# Designing a minibinder for a Post-SET domain-containing protein

The target, a Post-SET domain-containing protein from Actinomycetota (possibly a single domain of it): MGAREERLGANEALFREVNEHVAEVAEQFIAGESPMEFSCECGDGACVEKIAMTVDEYEAVRAKATQFAVVPGHEVPDIERVVERHPNYLVIEKQDPDAEEVARETDPRT

The starting binder, 63 residues long: MKIFKKLIKIIKRLKKKGFSPKIIYNIKKILIQLFRNAAKKLTSSKEEAEEEEEEFIEALEKL

Structure prediction before any mutation:
């Protein structure tokens, strides 16, 4: 496995873990149509950007282990593709076999 | 409140994973907003919600 893909995937998985907890709490205590702040799930370990999404929107991203929500411009085109474009976030999908493997192995829902 | 403990555990877990202080600070801000919104819905008065939020922020500052 390439070191770059492993590093990016590890960072993305950690940001995803944060967002999973935010979503879990929001589902229990907040209306699902209210926008919440989620962490950008890009591979940059220094990223401090936030994304306004509803819980329902975030849950749609989590339907696939290989998909992540990122701030526009934070995607990595050589190993990912943009599968949805929204004004405030993109849904990207890992394309590289090593990146896919990391995303599936670190998926808290599987 | 259970939400209080759940959110504190998130920060503790992230510190164990070695996230930088800048990232931890940003995530703390996200959690404060989440707690604030939840406290408004979980308490019977604005005063009670504000007290809970102050306690949560104080606990986060110690982490």
């Amino acid at each position: 496995m390439g070191a770059r893909e492993e590093r990016l995937g590890a960072n993305e998985a950690l940001f995803r873990e944060v967002n999973e907890h935010v979503a879990e709490v929001a589902e229990q205590f907040i209306a699902g149509e209210s926008p919440m702040e989620f962490s950008c799930e890009c591979g940059d370990g220094a990223c401090v950007e936030k994304i306004a999404m509803t819980v329902d929107e975030y849950e749609a991203v989590r339907a696939k282990a290989t998909q992540f929500a990122v701030v526009p411009g934070h995607e990595v085109p050589d190993i990912e593709r943009v599968v949805e474009r929204h004004p405030n976030y993109l849904v990207i999908e890992k394309q590289d076999p090593d990146a896919e493997e990391v995303a599936r192995e670190t998926d808290p829902r599987t | 409140m259970k939400i209080f403990k759940k959110l504190i555990k998130i920060i503790k877990r992230l510190k164990k994973k070695g996230f930088s202080p800048k990232i931890i600070y940003n995530i703390k801000k996200i959690l404060i907003q989440l707690f604030r919104n939840a406290a408004k819905k979980l308490t019977s008065s604005k005063e009670e919600a504000e007290e809970e939020e102050e306690e949560f922020i104080e606990a986060l500052e110690k982490l």

The target site combined a helical face running from L14 to F29, strand residues M36 to S39 and K50, and loops including I30 and G45 to V48. Much of it was hydrophobic, with charges at target E17, E24, E37 and K50.

All structures and binding outcomes here were computed, not measured. Each candidate was compared with the reference, the best design up to that point. Residues belong to the binder unless introduced as the target's.

## 1. L31D + L42I

L31 grazed target V22, and L42 rested on target F29. The pair was predicted to impair binding. No reliable pose emerged, but placing a charge beside a hydrophobic surface may have been costly.

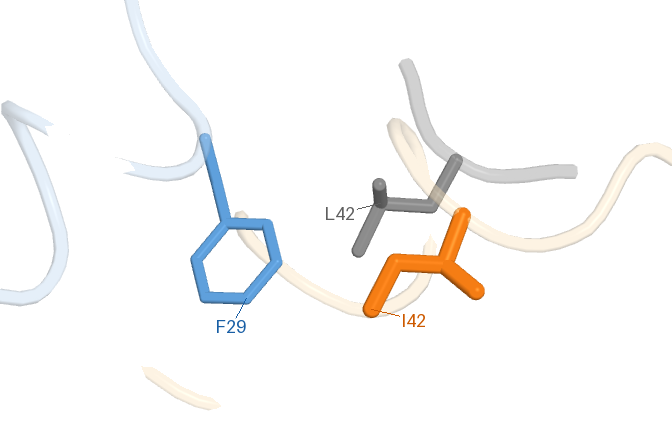
L42I beside target F29, with the old side chain gray, the new one orange and target residues blue. In every panel, a dashed line is a polar contact in that particular model; only those that persist from model to model count as bonds in the text.

## 2. R13Y + I30V + L34F

R13 formed a salt bridge with target E17 and a hydrogen bond with target H21. I30 touched target S39 and K50, while L34 nestled among target V22, V25, A26 and M36. The candidate was predicted to bind worse. Its placement was uncertain, leaving lost charge pairing and altered packing as possible causes.

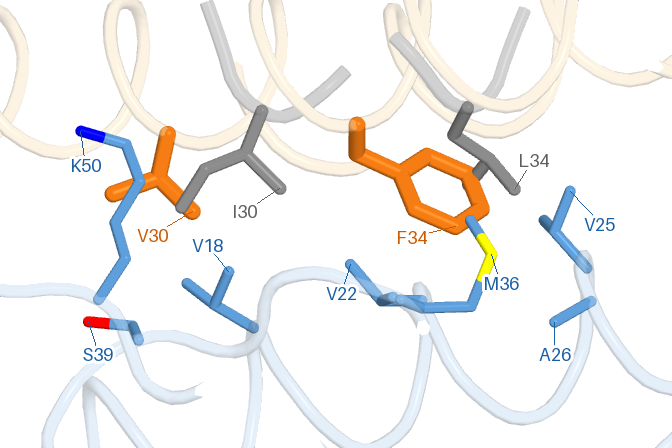
L34F + I30V near target V22, V25, M36, S39 and K50.

## 3. L34F + K41R

L34 occupied the hydrophobic patch around target V22, and K41 only brushed target F29 and I30. The result was a predicted loss, without a dependable pose. Two losses sharing L34F suggested that a rigid ring fitted this patch poorly.

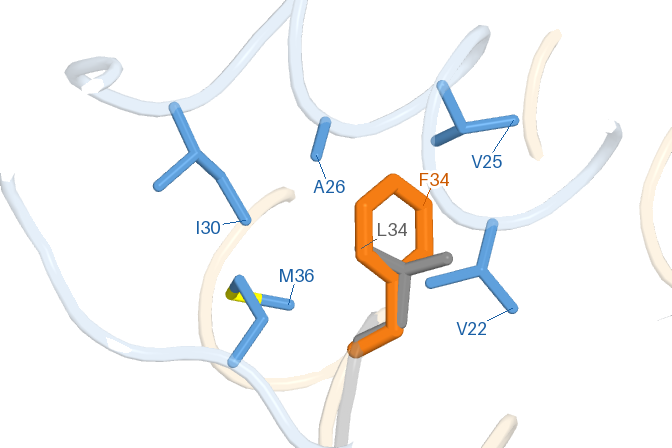
L34F overlaid on the reference pose, near target V22, V25, A26 and M36.

## 4. L14Y + F19Y

Binder L14 contacted target V18, and F19, in the loop between helices, contacted target L14. Predicted binding was about the same, so the reference stayed. The tyrosines could not be placed reliably.

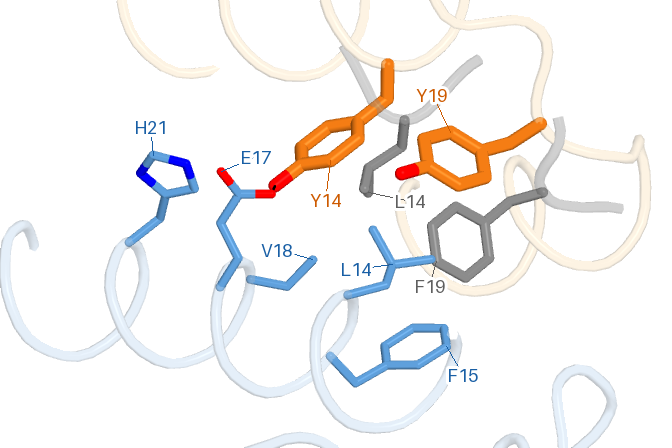
L14Y + F19Y near target L14, F15 and V18.

## 5. Q33R + A38E + K41L

Q33 had no stable partner, A38 lay against target F29, and K41 skimmed target F29 and I30. Together the replacements were predicted to diminish binding. The pose was unresolved, though glutamate plausibly suited the aromatic surface poorly.

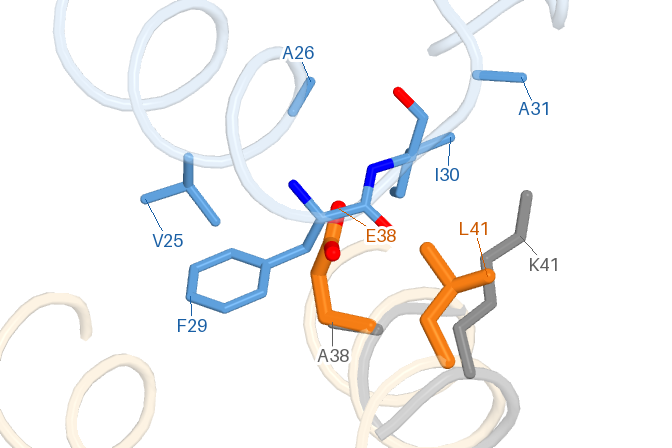
A38E + K41L overlaid on the reference pose, near target F29 and I30.

## 6. L14I + I23L + L34G

Binder L14 met target V18, I23 met target F15 and G45 to C47, and L34 met the patch around target V22. A predicted loss followed, with no trustworthy pose. Glycine removes side-chain packing and destabilizes helices, which may have contributed.

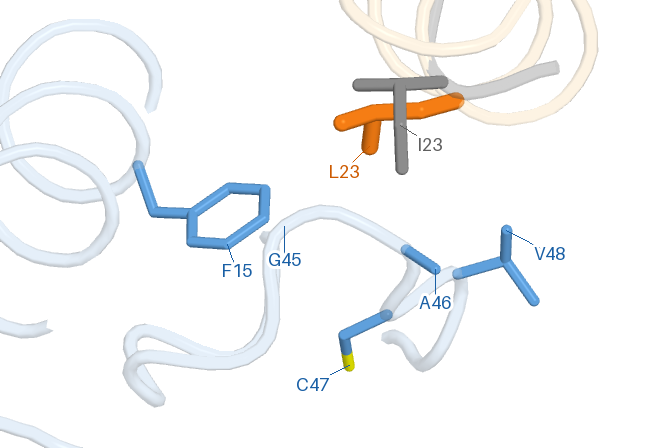
I23L beside target F15 and G45 to V48.

## 7. A38T + L42I

Both original residues leaned on target F29. Predicted binding was essentially unchanged, and neither replacement was kept. Both new side chains retained that contact, and T38 also reached target I30, suggesting room for branched residues.

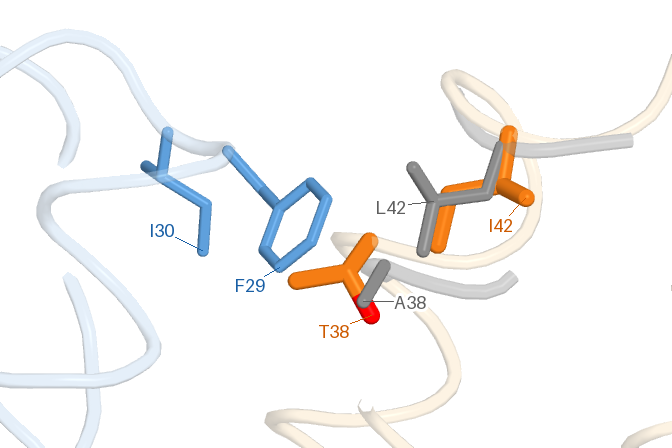
A38T + L42I beside target F29 and I30.

## 8. I10L + I23V + A38V

I10 touched target H21, I23 touched target F15 and G45 to C47, and A38 touched target F29. This candidate was predicted to improve binding and became the reference.

L10 added target V18, V23 kept only target F15 and A46, and V38 stayed on target F29. Reshaping the hydrophobic face probably refined the fit, although no single replacement could be credited.

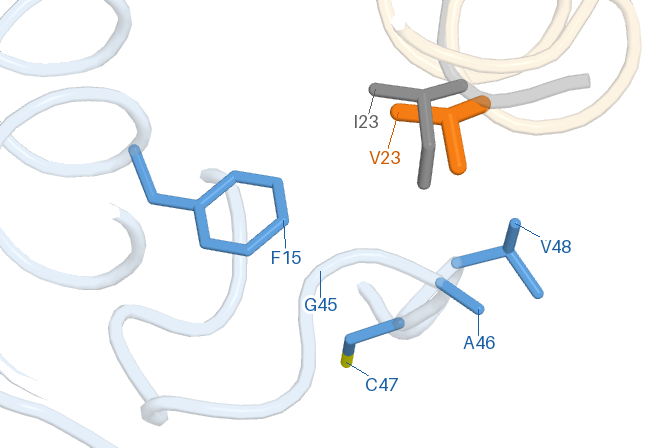
I23V beside target F15 and G45 to V48.

## 9. R13N + L34H + K41H

R13 paired with target E17, L34 contacted target V22, V25 and A26, and K41 lay on target F29. The predicted loss was large, and no pose was convincing. Giving up a salt bridge while putting a polar ring into a hydrophobic patch was a plausible cause.

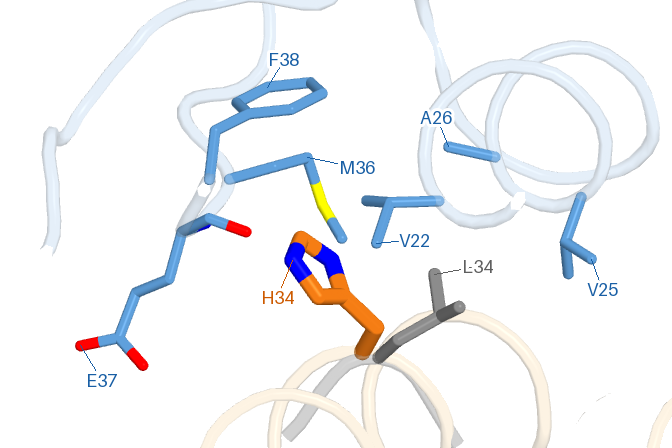
L34H overlaid on the reference pose, near target V22, V25, A26 and M36.

## 10. N26I + L34N + N37K

N26 hydrogen-bonded to the backbone of target V48, L34 covered target V22, V25 and A26, and N37 touched target I30. The combination was predicted to impair binding.

I26 contacted target V48 and K50 without the hydrogen bond. N34 touched target M36 and bonded to the backbone of target E37, while K37 bonded to that of target P35. These new bonds apparently did not offset what was surrendered.

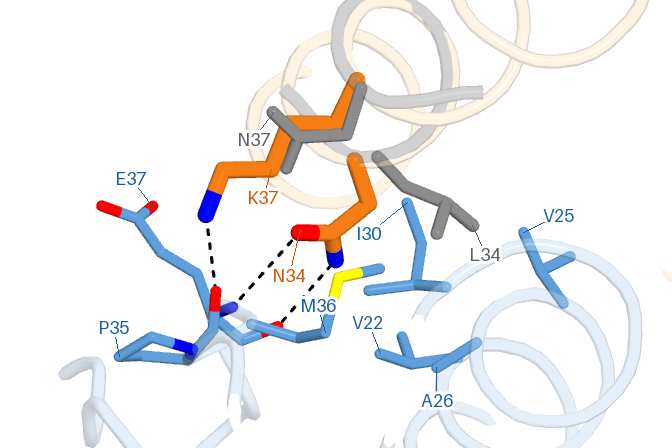
L34N + N37K near target V22, I30, P35, M36 and E37.

## 11. K22R + L34N + T43L

K22 rested on target V48, L34 sat in its hydrophobic patch, and T43 had no lasting contact. This candidate was predicted to bind worse. R22 kept the same partner and L43 found none, while N34 again shifted to target M36 and E37. Leaving target V22, V25 and A26 was the likeliest cost in this setting.

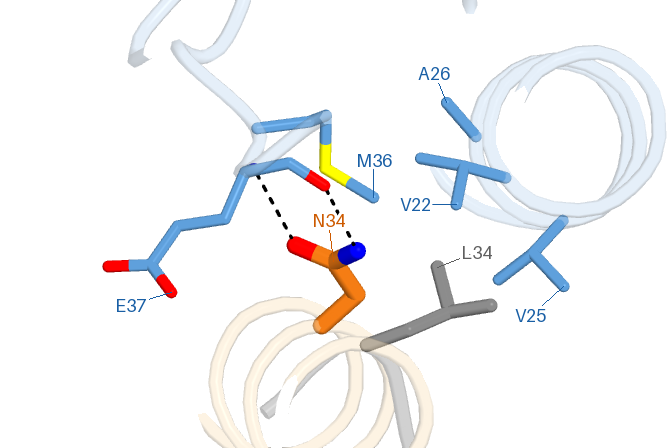
L34N among target V22, V25, A26, M36 and E37.

## 12. F19M + K29L + N37K

F19 touched target L14 and G45, K29 sat near the like charge of target K50, and N37 touched target I30. The replacements were predicted to boost binding, and all entered the reference.

M19 lay against target L14 and F15, and L29 hardly reached target K50. K37 contacted target I30 and M36 and hydrogen-bonded to the backbone of target P35. Relief of repulsion, methionine's flexible packing and the added bond could each have helped.

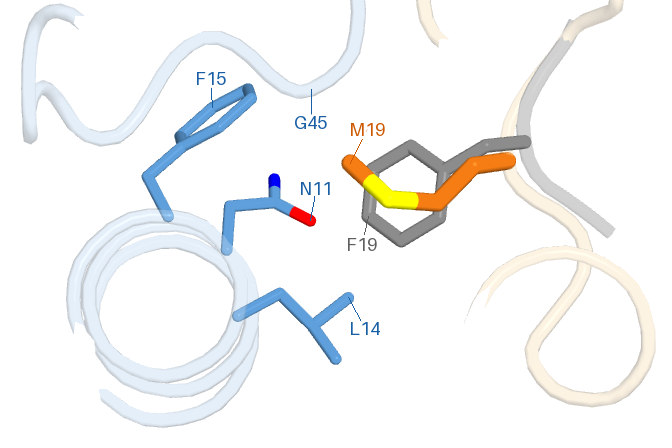
F19M near target N11, L14, F15 and G45.

## 13. M19R + L34P

M19 covered target L14 and F15, and L34 covered the patch around target V22. The outcome was a predicted loss. R19 hydrogen-bonded to target N11 but left target F15. P34 kept most of leucine's partners, yet I3 lost target V25 and F29, perhaps because proline distorted the second helix and shifted the binder.

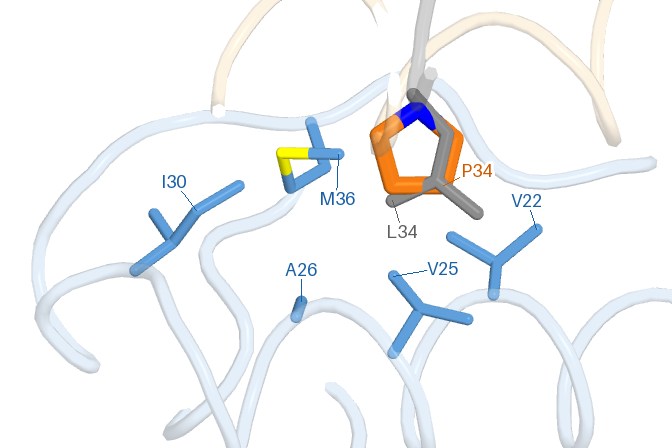
L34P near target V22, V25, A26 and M36.

## 14. K12R + N26S

K12 had no steady partner, while N26 hydrogen-bonded to target K50 and the backbone of target V48. Predicted binding held level, and the reference stood. R12 remained unengaged and S26 kept the backbone bond, so a smaller polar residue seemed sufficient.

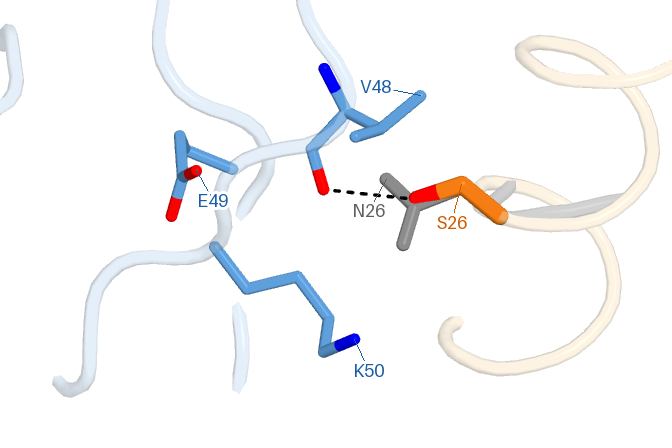
N26S beside target V48, E49 and K50.

## 15. L7M + L14R + M19I

L7 grazed target H21, binder L14 grazed target L14 and V18, and M19 contacted target L14 and F15. The set was predicted to diminish binding.

M7 reached target V18 and H21, and R14 formed a salt bridge with target E17. However, I19 missed target F15, I3 lost target F29, and L10 lost target H21. Disturbed packing may have outweighed the new charge pair.

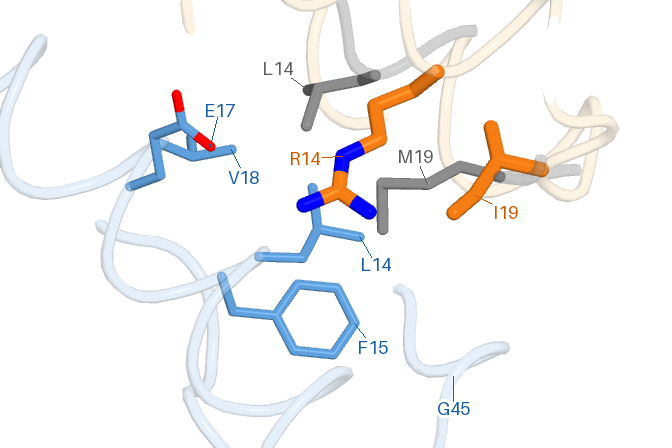
L14R + M19I near target L14, F15, E17 and V18.

## 16. L7F + N26S + I30M + L34N

L7 skimmed target H21, and N26 bonded to target V48 and K50. Binder I30 touched target S39 and K50, and L34 touched target V22, V25, A26 and M36. The candidate was predicted to bind better and became the reference.

F7 spanned target H21 and V25, and S26 hydrogen-bonded to target K50. M30 extended over target E37, F38 and K50, while N34 bonded to the backbone of target E37. Since L34N had appeared in two predicted losses, its value probably depended on its neighbors: F7 and M30 may have made up for the hydrophobic contact it sacrificed.

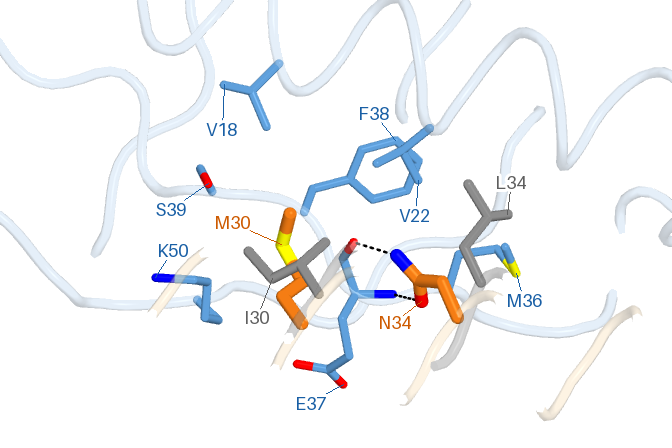
I30M + L34N near target M36, E37, F38, S39 and K50.

## 17. F4M + Q33R

F4 made no lasting contact, and Q33 scarcely reached target E37. A predicted gain made this the new reference. M4 stayed unengaged, whereas R33 formed a salt bridge with target E37. That pairing was the likelier cause, although Q33R was never tested alone and had accompanied a predicted loss in candidate 5.

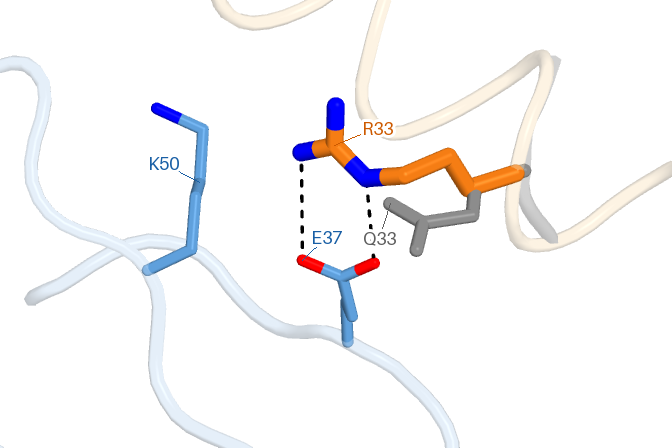
Q33R near target E37 and K50.

## 18. K2F + I3F + M30F + R33L

K2 had no stable partner, I3 touched target V25 and F29, M30 touched target E37, F38 and K50, and R33 paired with target E37. These replacements were predicted to impair binding severely.

F2 found no partner, F3 kept both of isoleucine's, and F30 added target V18 and V22. L33 lost the target altogether. The missing salt bridge, perhaps with crowding by F30, could explain the decline.

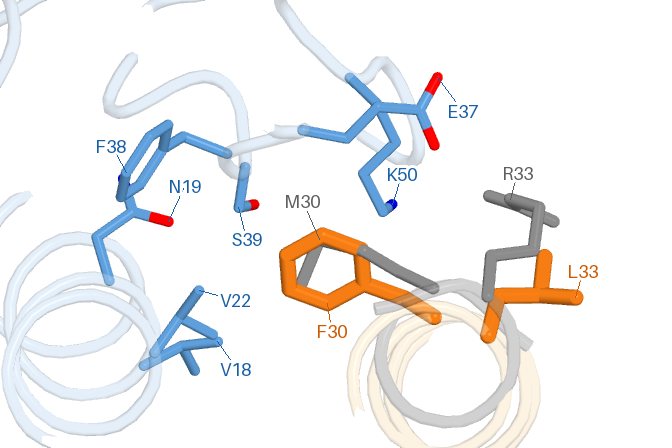
M30F + R33L near target V18, V22, E37, F38 and K50.

## 19. M19L + V23Y + I27N

M19 contacted target L14 and F15, V23 contacted target F15 and A46, and I27 contacted target V18. The candidate was predicted to bind far worse.

L19 kept both partners, Y23 lost target A46, and N27 traded target V18 for a hydrogen bond to target S39. Excess bulk at position 23 and polarity within the hydrophobic face were plausible causes.

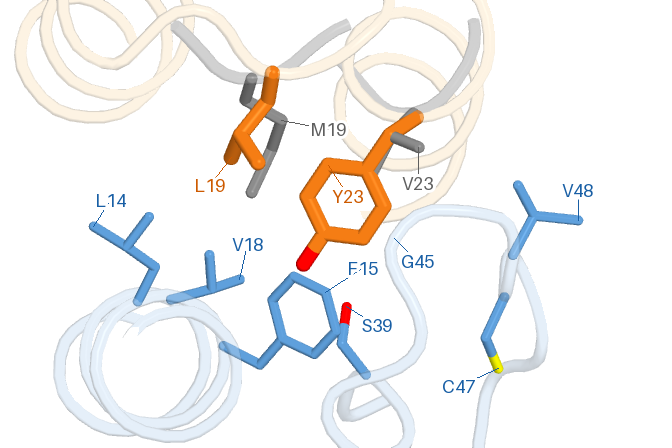
V23Y + M19L near target L14, F15, V18 and G45.

## The final design

Candidate 17 was the best overall: MKIMKKFIKLIKRLKKKGMSPKVIYSIKLMLIRNFRKVAKKLTSSKEEAEEEEEEFIEALEKL

It carried F4M + L7F + I10L + F19M + I23V + N26S + K29L + I30M + Q33R + L34N + N37K + A38V. It was predicted to bind far better than the starting binder, with a confidently modelled interface.

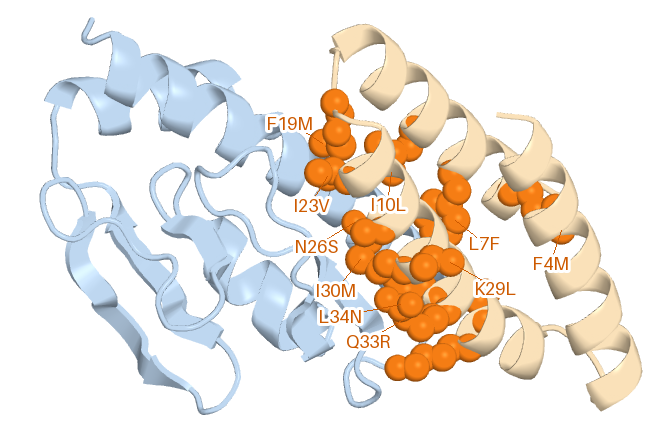
The final complex, with the target pale blue, the binder pale orange and side chains differing from the start as orange spheres.

## What this target wants

The predictions favored a continuous hydrophobic face along the target helix. I3, F7 and L10 together covered target V18, H21, V25 and F29, while binder L14 and I27 also met target V18. Flexible M19 and compact V23 flanked target F15, and aliphatic V38 and L42 met target F29.

Around that face, they favored complementary charges: K6 with target E24, R13 with target E17, and R33 with target E37, plus an uncharged position 29 near target K50. Along the strands, the preferred design used flexible M30 for packing, with hydrogen bonds from S26 to target K50 and from N34 and K37 to the target backbone. Position 34 suited leucine, while asparagine succeeded only alongside new packing at positions 7 and 30.

What to avoid was less certain, because replacements always came in groups. The predictions disfavored candidates with aromatic residues, glycine or proline at binder position 34, acids at 31 or 38, a bulky ring at 23 or 30, a polar residue at 27, or loss of the arginine at 13 or 33.